# Mutating a nanobody against a DUF3077 protein

The target is a DUF3077 domain-containing protein from Candidatus Methylospira mobilis, possibly just one domain of it. Its site is helical, with most contacts between positions 62 and 77.

Target sequence: MNTPNTGEIRPKSVISFTEADELRGRVLLLVQNTSSVMTLASDLAHDYARDMRLSAIHADLAGAYDRLTHARELIVSVWGSAAEAADQGGRSHG

The binder is a 117-residue nanobody, starting from: DVQLVESGGGVVQPGGSLRLSCVASGYTVSSYNHGWYRQAPGKEREKVAHISIFGGTTYADSAKGRFTISRDESKNTVYLQMNSLRPEDTAAYYCRAFDVNRDKFYWGQGTLVTVSS

Computed backbone of the complex, before any changes:
């Protein structure tokens, strides 16, 4: 049964392992790059303490880093579920 | 070894308050992300609140304005302050830590909160 009765569009129910793994990898790169730039901004804010713009840049980057680590945490949870689903699908056929 | 121990649960009347504690050992509390989760009988475990390593917080819609997650580095403890409690908040509450560098989760054993007249 692939035809909706009312013309409604049904969203996909389960993310694939490949999709979850790609998302996980791309977010990991963002986390790593943000951490690197945040560390540089922190060092510069220390060295040039009279320029308050540098400390503001660091503070904003730290906030972004926090949100990205939370996103990474969620993605790892999604990724784990997708890995289990893919393994169960293989086991159920074998 | 990473370990999380929750406490502070109990029985309270609707409108009451409780503060839950999650004492961490084996790591510094500001090094990992933390969340509070709850599970009512017959229901799936759901996130209530989250705090990230630099202190950013997020809340489930059901908790916003009533619950506050915080941490105290000197006691290596994560807290959930729960105000204006409702019968729907009755659940086992669990602390979870996430090691952002190793992608590993750690759970506590939970503390029971009962809100009833």
């Amino acid at each position: 049964m692939n035809t909706p009765n009312t013309g409604e569009i049904r969203p996909k129910s389960v993310i694939s392992f490949t999709e979850a793994d790609e998302l996980r990898g791309r977010v990991l790169l963002l986390v790593q790059n943000t951490s690197s730039v945040m560390t540089l901004a922190s060092d510069l804010a220390h060295d040039y303490a009279r320029d308050m713009r540098l400390s503001a840049i660091h503070a904003d980057l730290a906030g972004a880093y926090d949100r990205l680590t939370h996103a990474r945490e969620l993605i790892v949870s999604v990724w784990g579920s997708a890995a289990e689903a893919a393994d169960q699908g293989g086991r159920s056929h074998g | 070894d990473v370990q999380l121990v929750e406490s502070g649960g109990g029985v309270v009347q609707p409108g009451g308050s409780l503060r839950l504690s999650c004492v961490a050992s084996g790591y510094t509390v500001s090094s990992y992300n933390h969340g509070w989760y709850r599970q009512a009988p017959g229901k799936e475990r759901e996130k209530v609140a989250h705090i990230s390593i630099f202190g950013g917080t997020t809340y489930a819609d059901s908790a916003k304005g009533r619950f506050t997650i915080s941490r105290d580095e000197s006691k290596n403890t994560v807290y959930l302050q729960m105000n204006s409690l409702r019968p729907e908040d009755t659940a086992a509450y669990y602390c979870r830590a996430f090691d952002v560098n190793r992608d590993k989760f750690y759970w506590g054993q939970g503390t029971l909160v009962t809100v009833s007249s």

Numbering is sequential along each chain, not by an antibody scheme. All structures are predicted, and each effect comes from comparing modelled interfaces rather than from measurement. Mutated residues belong to the binder, and the residues they touch belong to the target unless noted. The parent is the best design so far.

## Ser52Thr and Asp103Leu

This variant has threonine in place of Ser52, which hydrogen-bonds to the Asp66 backbone, and leucine in place of Asp103, which forms salt bridges with Arg24 and Arg72. Of the two designs, the parent is by far the better predicted binder. The variant has no reliable pose. Leucine cannot pair with arginines, and threonine may crowd CDR2.

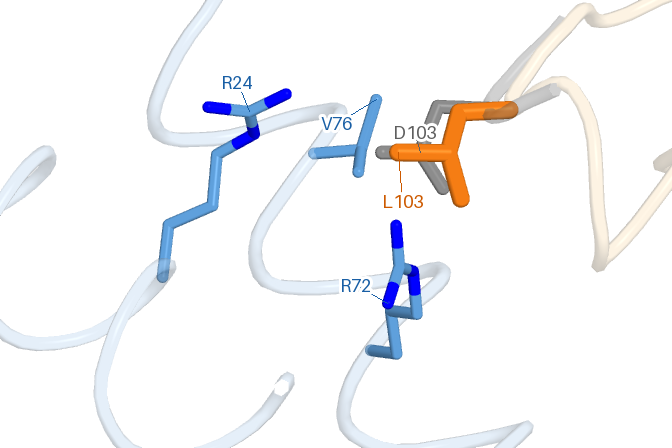
Asp103Leu overlaid on the parent's pose near Arg24, Arg72 and Val76, with the old side chain gray, the new one orange and target residues blue. Throughout, dashed lines are the polar contacts of just the one model drawn; the text follows the consensus of the predictions, so the two can differ.

## Phe54Pro and Phe105Glu

Proline goes in place of Phe54, which rests against Met38, Ala62, Tyr65 and Asp66, and glutamate in place of Phe105, which lies on Glu73, Val76 and Ser77. The variant is predicted to bind much worse. The model cannot place it with confidence, plausibly because both rings are gone and a negative charge would face Glu73.

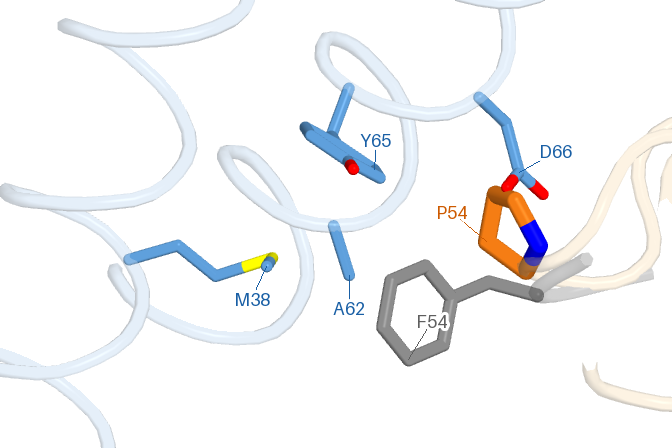
Phe54Pro overlaid on the parent's pose near Met38, Ala62, Tyr65 and Asp66.

## Asn33Leu and Phe54Asn

Modelled here are leucine in place of Asn33, which hydrogen-bonds to Thr69 and Glu73, and asparagine in place of Phe54, from the patch around Met38. They appear to impair binding severely. No convincing complex emerges. Leucine's side chain cannot hydrogen-bond, and asparagine probably covers a largely nonpolar patch poorly.

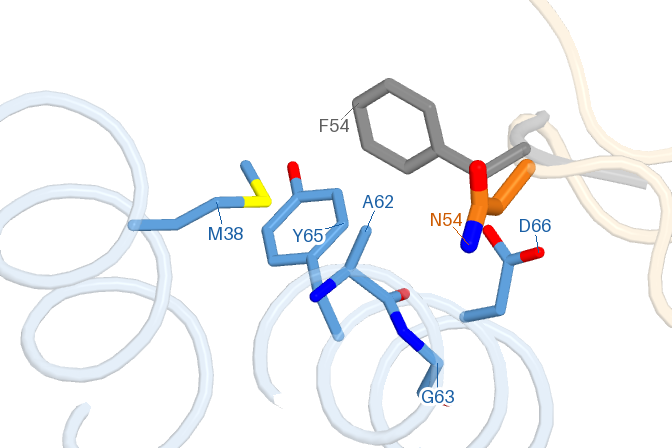
Phe54Asn overlaid on the parent's pose near Met38, Ala62, Tyr65 and Asp66.

## Phe54Met and Asp103Glu

With methionine in place of Phe54, on the Met38 patch, and glutamate in place of Asp103, the partner of Arg24 and Arg72, predicted binding comes out stronger than the parent's. Met54 keeps the ring's contacts, while Glu103 retains the salt bridges and now also packs against Arg72. Flexible nonpolar bulk and a longer acid may both help. Both are carried forward.

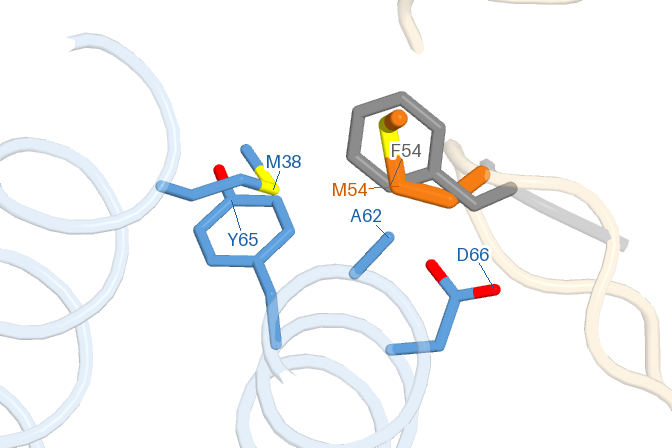
Phe54Met with Met38, Ala62, Tyr65 and Asp66.

## Ser52Gly and Thr58Ile

Glycine goes in place of Ser52, the hydrogen-bond partner of Asp66, and isoleucine in place of Thr58, which touches His70. According to the model, the pair likely enhances binding. Gly52 only grazes Asp66, but Ile58 spans Arg67 and His70. The binder's Ile53 gains a backbone hydrogen bond to Asp66, and its Lys47 gains a salt bridge to Glu73 as its His50 loses a hydrogen bond there. Glycine may let the loop settle while isoleucine buries more surface. This variant becomes the parent.

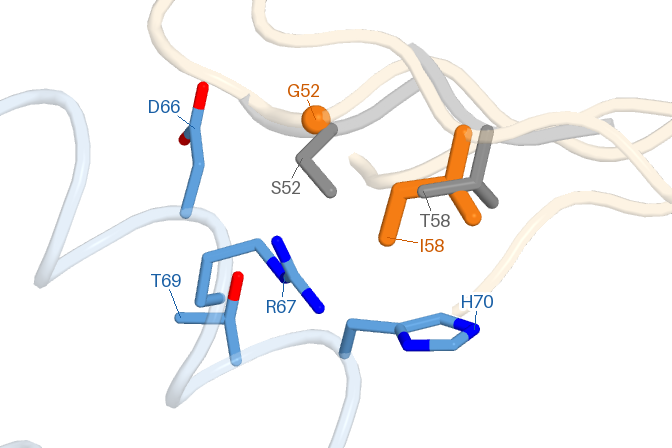
Thr58Ile and Ser52Gly with Asp66, Arg67, Thr69 and His70.

## Ile58Leu, Arg96Lys and Phe98Tyr

This variant has leucine in place of Ile58 (on Arg67 and His70), lysine in place of Arg96 (salt-bridged to Glu73) and tyrosine in place of Phe98 (on Arg72, Glu73 and Val76). Of the two designs, the parent is the better predicted binder. Leu58 and Lys96 preserve their contacts, but Tyr98 touches only Glu73. Its hydroxyl may displace the ring, though that mutation is not tested alone.

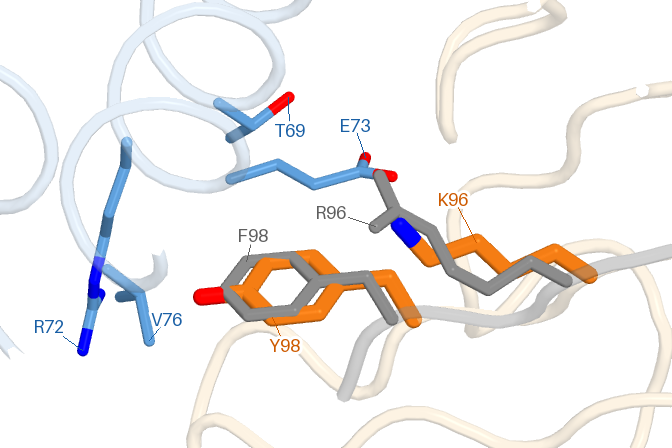
Phe98Tyr and Arg96Lys with Thr69, Arg72, Glu73 and Val76.

## Gly52Asn, Ile53Arg and Val100Arg

Asparagine goes in place of Gly52, beside Asp66, and arginine in place of both Ile53, on Tyr65, and Val100, on Thr69. The variant is expected to bind far worse. Its pose is uncertain. Crowding at 52, or repulsion between the binder's Arg100 and the target's Arg72, could be responsible.

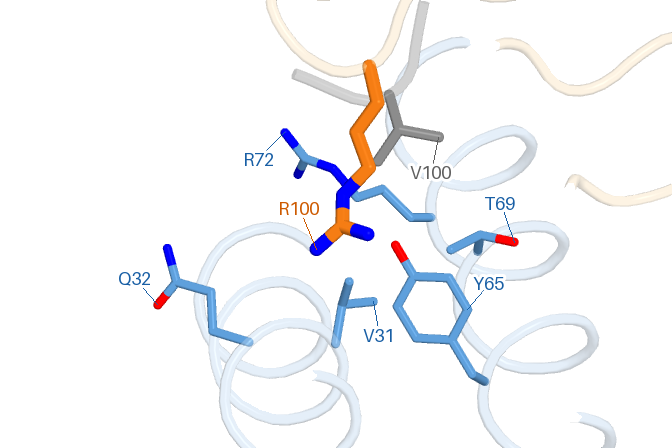
Val100Arg overlaid on the parent's pose near Tyr65, Thr69 and Arg72.

## Arg96Gln and Val100Ile

Modelled here are glutamine in place of Arg96, which pairs with Glu73, and isoleucine in place of Val100, which touches Thr69 and bonds through its backbone to Arg72. They appear to leave binding about unchanged. Gln96 hydrogen-bonds to Glu73 and Ile100 keeps valine's contacts, while the binder's Lys47 lets go of His70 and its Ile53 of Tyr65. A charge at 96 seems dispensable. The parent stays.

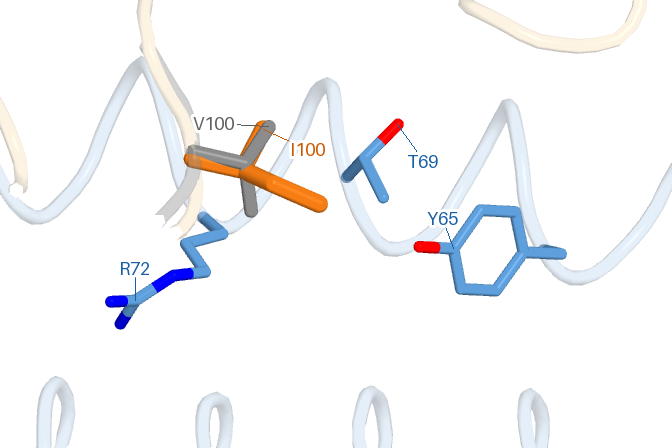
Val100Ile with Tyr65, Thr69 and Arg72.

## Met54Lys, Gly56Arg and Val100Glu

With lysine in place of Met54 (on the Met38 patch), arginine in place of Gly56 (backbone-bonded to Asp66) and glutamate in place of Val100 (on Thr69), predicted binding comes out much weaker than the parent's. No dependable pose is found. Charges probably suit the packing positions badly, and arginine may distort the glycine turn.

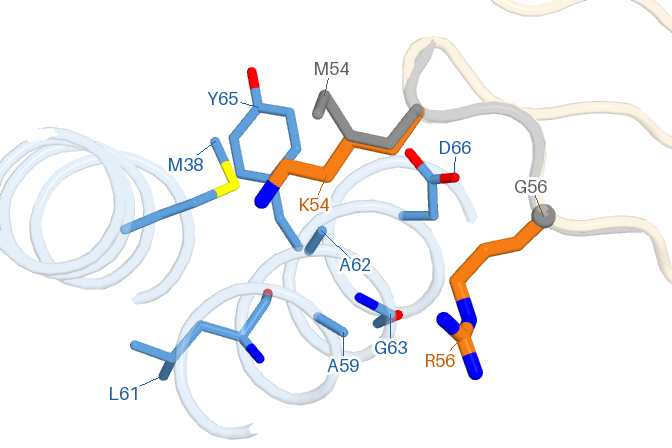
Met54Lys and Gly56Arg overlaid on the parent's pose near Met38, Ala62, Tyr65 and Asp66.

## His50Arg and Gly52His

Arginine goes in place of His50, which leans on His70, and histidine in place of Gly52, next to Asp66. The model says this likely diminishes binding sharply. It offers no trustworthy complex, perhaps because the larger side chains cannot fit against the helix.

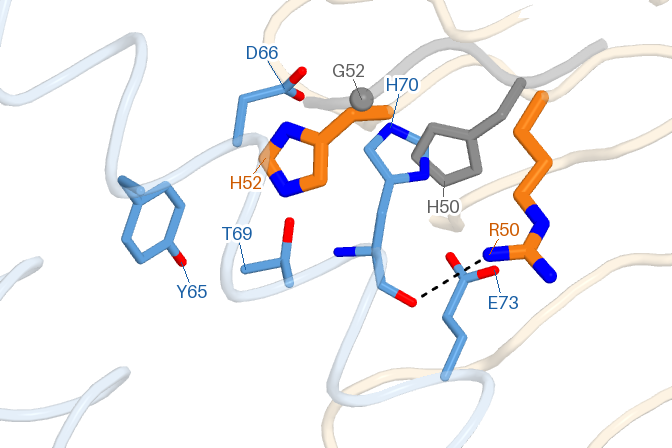
His50Arg and Gly52His with Asp66, Thr69, His70 and Glu73.

## Gly55Leu, Val100Tyr and Phe105Leu

This variant has leucine in place of Gly55 (backbone-bonded to Asp66), tyrosine in place of Val100 (on Thr69) and leucine in place of Phe105 (on Glu73, Val76 and Ser77). Between the two designs, the prediction favors the parent. Leu55 keeps the backbone bond, and Tyr100 adds contacts with Val31, Tyr65 and Arg72. However, Leu105 only brushes the helix, and the binder's Lys47 loses its salt bridge. These losses may outweigh the gains.

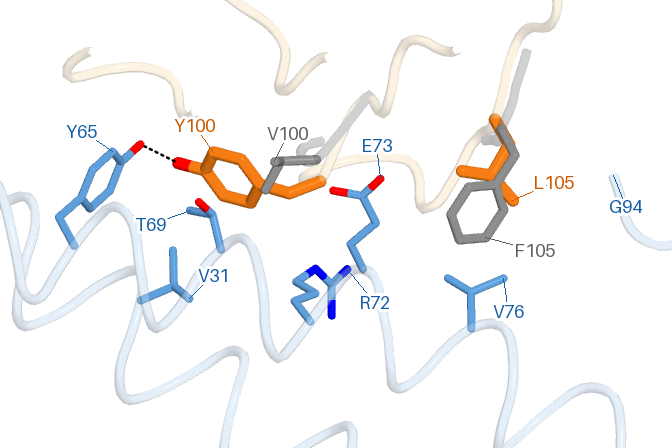
Val100Tyr and Phe105Leu with Val31, Tyr65, Thr69, Arg72, Glu73 and Val76.

## Ile53Pro, Arg96Gln and Val100Ile

Proline goes in place of Ile53 (on Tyr65, backbone-bonded to Asp66), glutamine in place of Arg96 (paired with Glu73) and isoleucine in place of Val100 (on Thr69). The variant is predicted to bind better. Pro53 touches Tyr65 but gives up the backbone bond, and the binder's Asn33 now packs against Thr69. The other two mutations were neutral together on this same parent, so proline appears to make the difference, perhaps by stiffening CDR2. All three are carried forward.

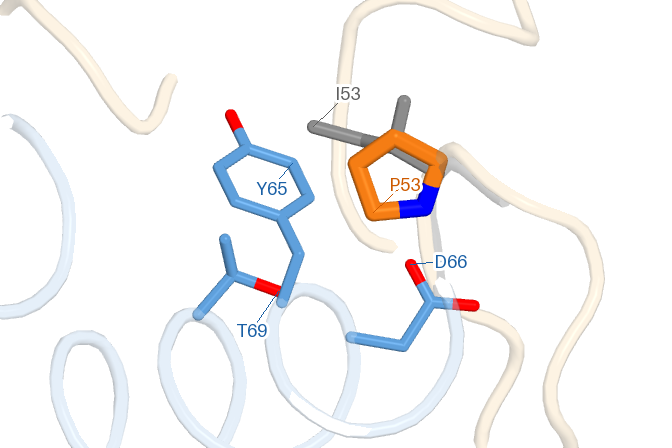
Ile53Pro with Tyr65, Asp66 and Thr69.

## Gly56Ser and Glu103Ile

Modelled here are serine in place of Gly56, whose backbone bonds to Asp66, and isoleucine in place of Glu103, which bridges Arg24 and Arg72. They appear to impair binding greatly. The model settles on no credible pose. Isoleucine cannot form the salt bridges, and serine may strain the turn.

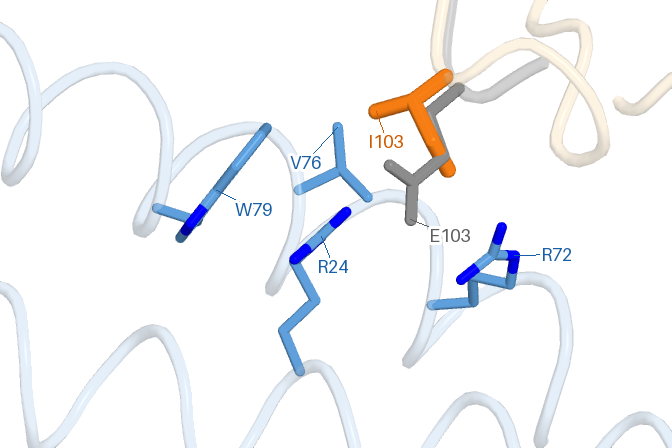
Glu103Ile overlaid on the parent's pose near Arg24, Arg72, Val76 and Trp79.

## Ile58Ser and Gln96Tyr

With serine in place of Ile58, on Arg67 and His70, and tyrosine in place of Gln96, hydrogen-bonded to Glu73, predicted binding comes out weaker than the parent's. Tyr96 keeps that bond and adds packing, and the binder's Lys47 and His50 regain hydrogen bonds. Ser58 hardly reaches His70, so lost packing there is the likelier cause.

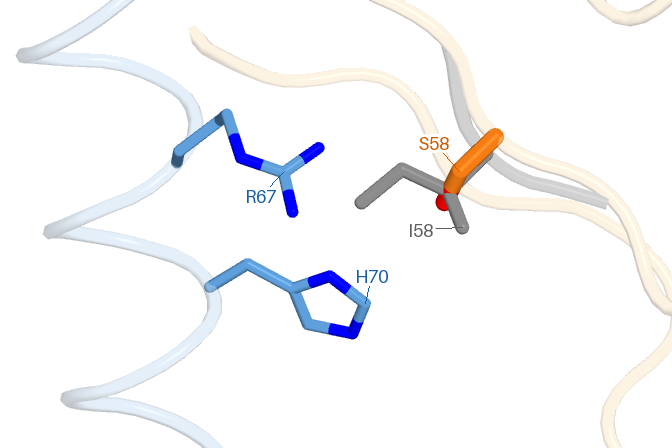
Ile58Ser with Arg67 and His70.

## Gly52Leu and Pro53Glu

Leucine goes in place of Gly52, which skims Asp66, and glutamate in place of Pro53, which rests on Tyr65. According to the model, this likely weakens binding by a wide margin. Leu52 packs against Asp66 and His70, and Glu53 hydrogen-bonds to Tyr65, but the binder's Lys47 loses its salt bridge and its Asn33 some packing. The contacts do not explain so large a drop; loop strain might.

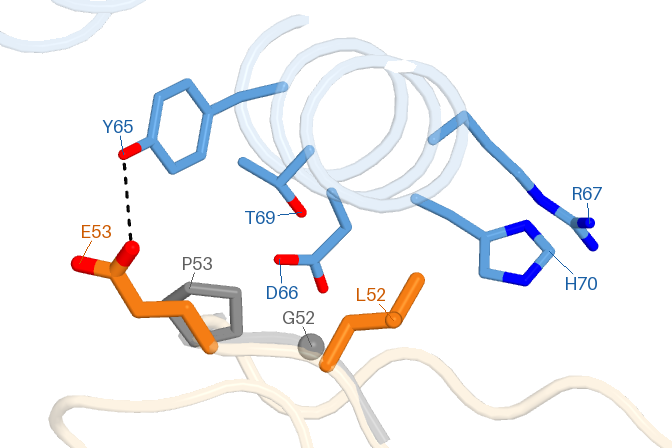
Pro53Glu and Gly52Leu with Tyr65, Asp66 and His70.

## Gly55Ala, Ile58Tyr and Phe105His

This variant has alanine in place of Gly55 (backbone-bonded to Asp66), tyrosine in place of Ile58 (on Arg67 and His70) and histidine in place of Phe105 (on Glu73 and Ser77). Of the two designs, the parent is much the better predicted binder. Ala55 keeps its bond, but Tyr58 scarcely meets His70, His105 touches only Glu73, and the binder's Phe98 leaves Arg72. Packing seems to loosen in both loops.

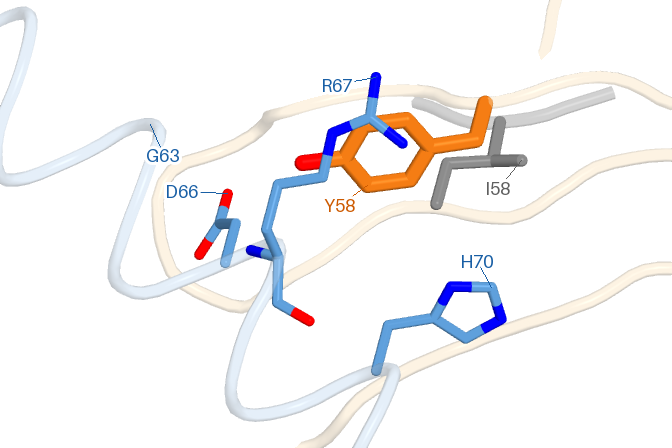
Ile58Tyr with Asp66, Arg67 and His70.

## Gly56Pro and Ile58Thr

Proline goes in place of Gly56, backbone-bonded to Asp66, and threonine in place of Ile58, on Arg67 and His70. The variant is predicted to bind far worse. Pro56 touches Asp66 but has no amide hydrogen to donate, and Thr58 makes only faint contact with His70. Hydrogen bonds regained by the binder's Lys47 and His50 apparently do not compensate.

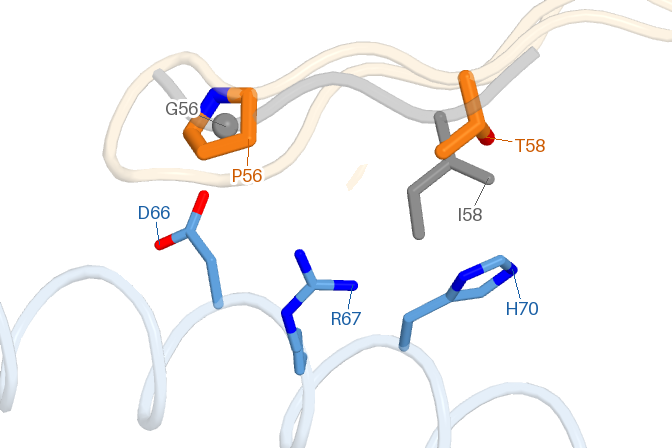
Ile58Thr and Gly56Pro with Asp66, Arg67 and His70.

## What this target wants from a binder

The best design carries Gly52, Pro53, Met54, Ile58, Gln96, Ile100 and Glu103. It has a confidently modelled interface and is predicted to bind far better than the start.

Final sequence: DVQLVESGGGVVQPGGSLRLSCVASGYTVSSYNHGWYRQAPGKEREKVAHIGPMGGTIYADSAKGRFTISRDESKNTVYLQMNSLRPEDTAAYYCQAFDINREKFYWGQGTLVTVSS

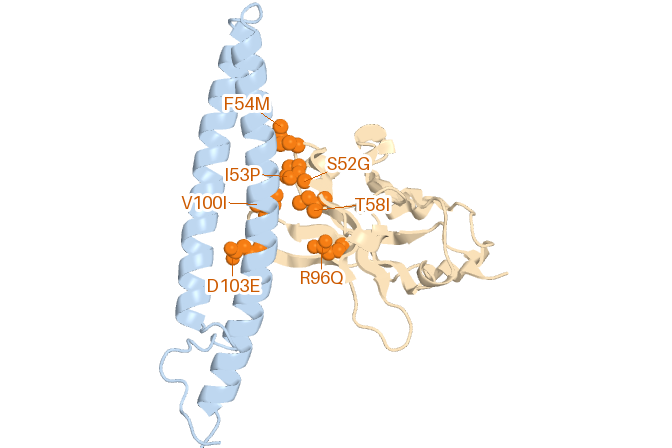
The final complex, with the target pale blue, the binder pale orange and side chains that differ from the start as orange spheres.

Most mutations came in groups, so preferences at single positions are inferences. In CDR2, the predictions favor a compact loop whose backbone at 54 to 56 hydrogen-bonds to the target's Asp66. That means glycine at 52, 55 and 56, proline at 53 against Tyr65, a sizeable nonpolar side chain such as methionine at 54 against Met38 and Ala62, and isoleucine at 58 across Arg67 and His70.

In CDR3, they favor an acid at 103 for the target's Arg24 and Arg72, phenylalanines at 98 and 105 along the helix, and valine or isoleucine at 100 against Thr69. The target's Glu73 takes polar partners: the binder's Asn33, its framework Lys47, and position 96, where neutral glutamine suffices.

The predictions argue against anything larger than serine at 52, side chains at 55 or 56, charges at 54 or 100, and removing the acid at 103. Extra contacts alone are a poor guide, since several variants gain them and are still predicted to bind worse.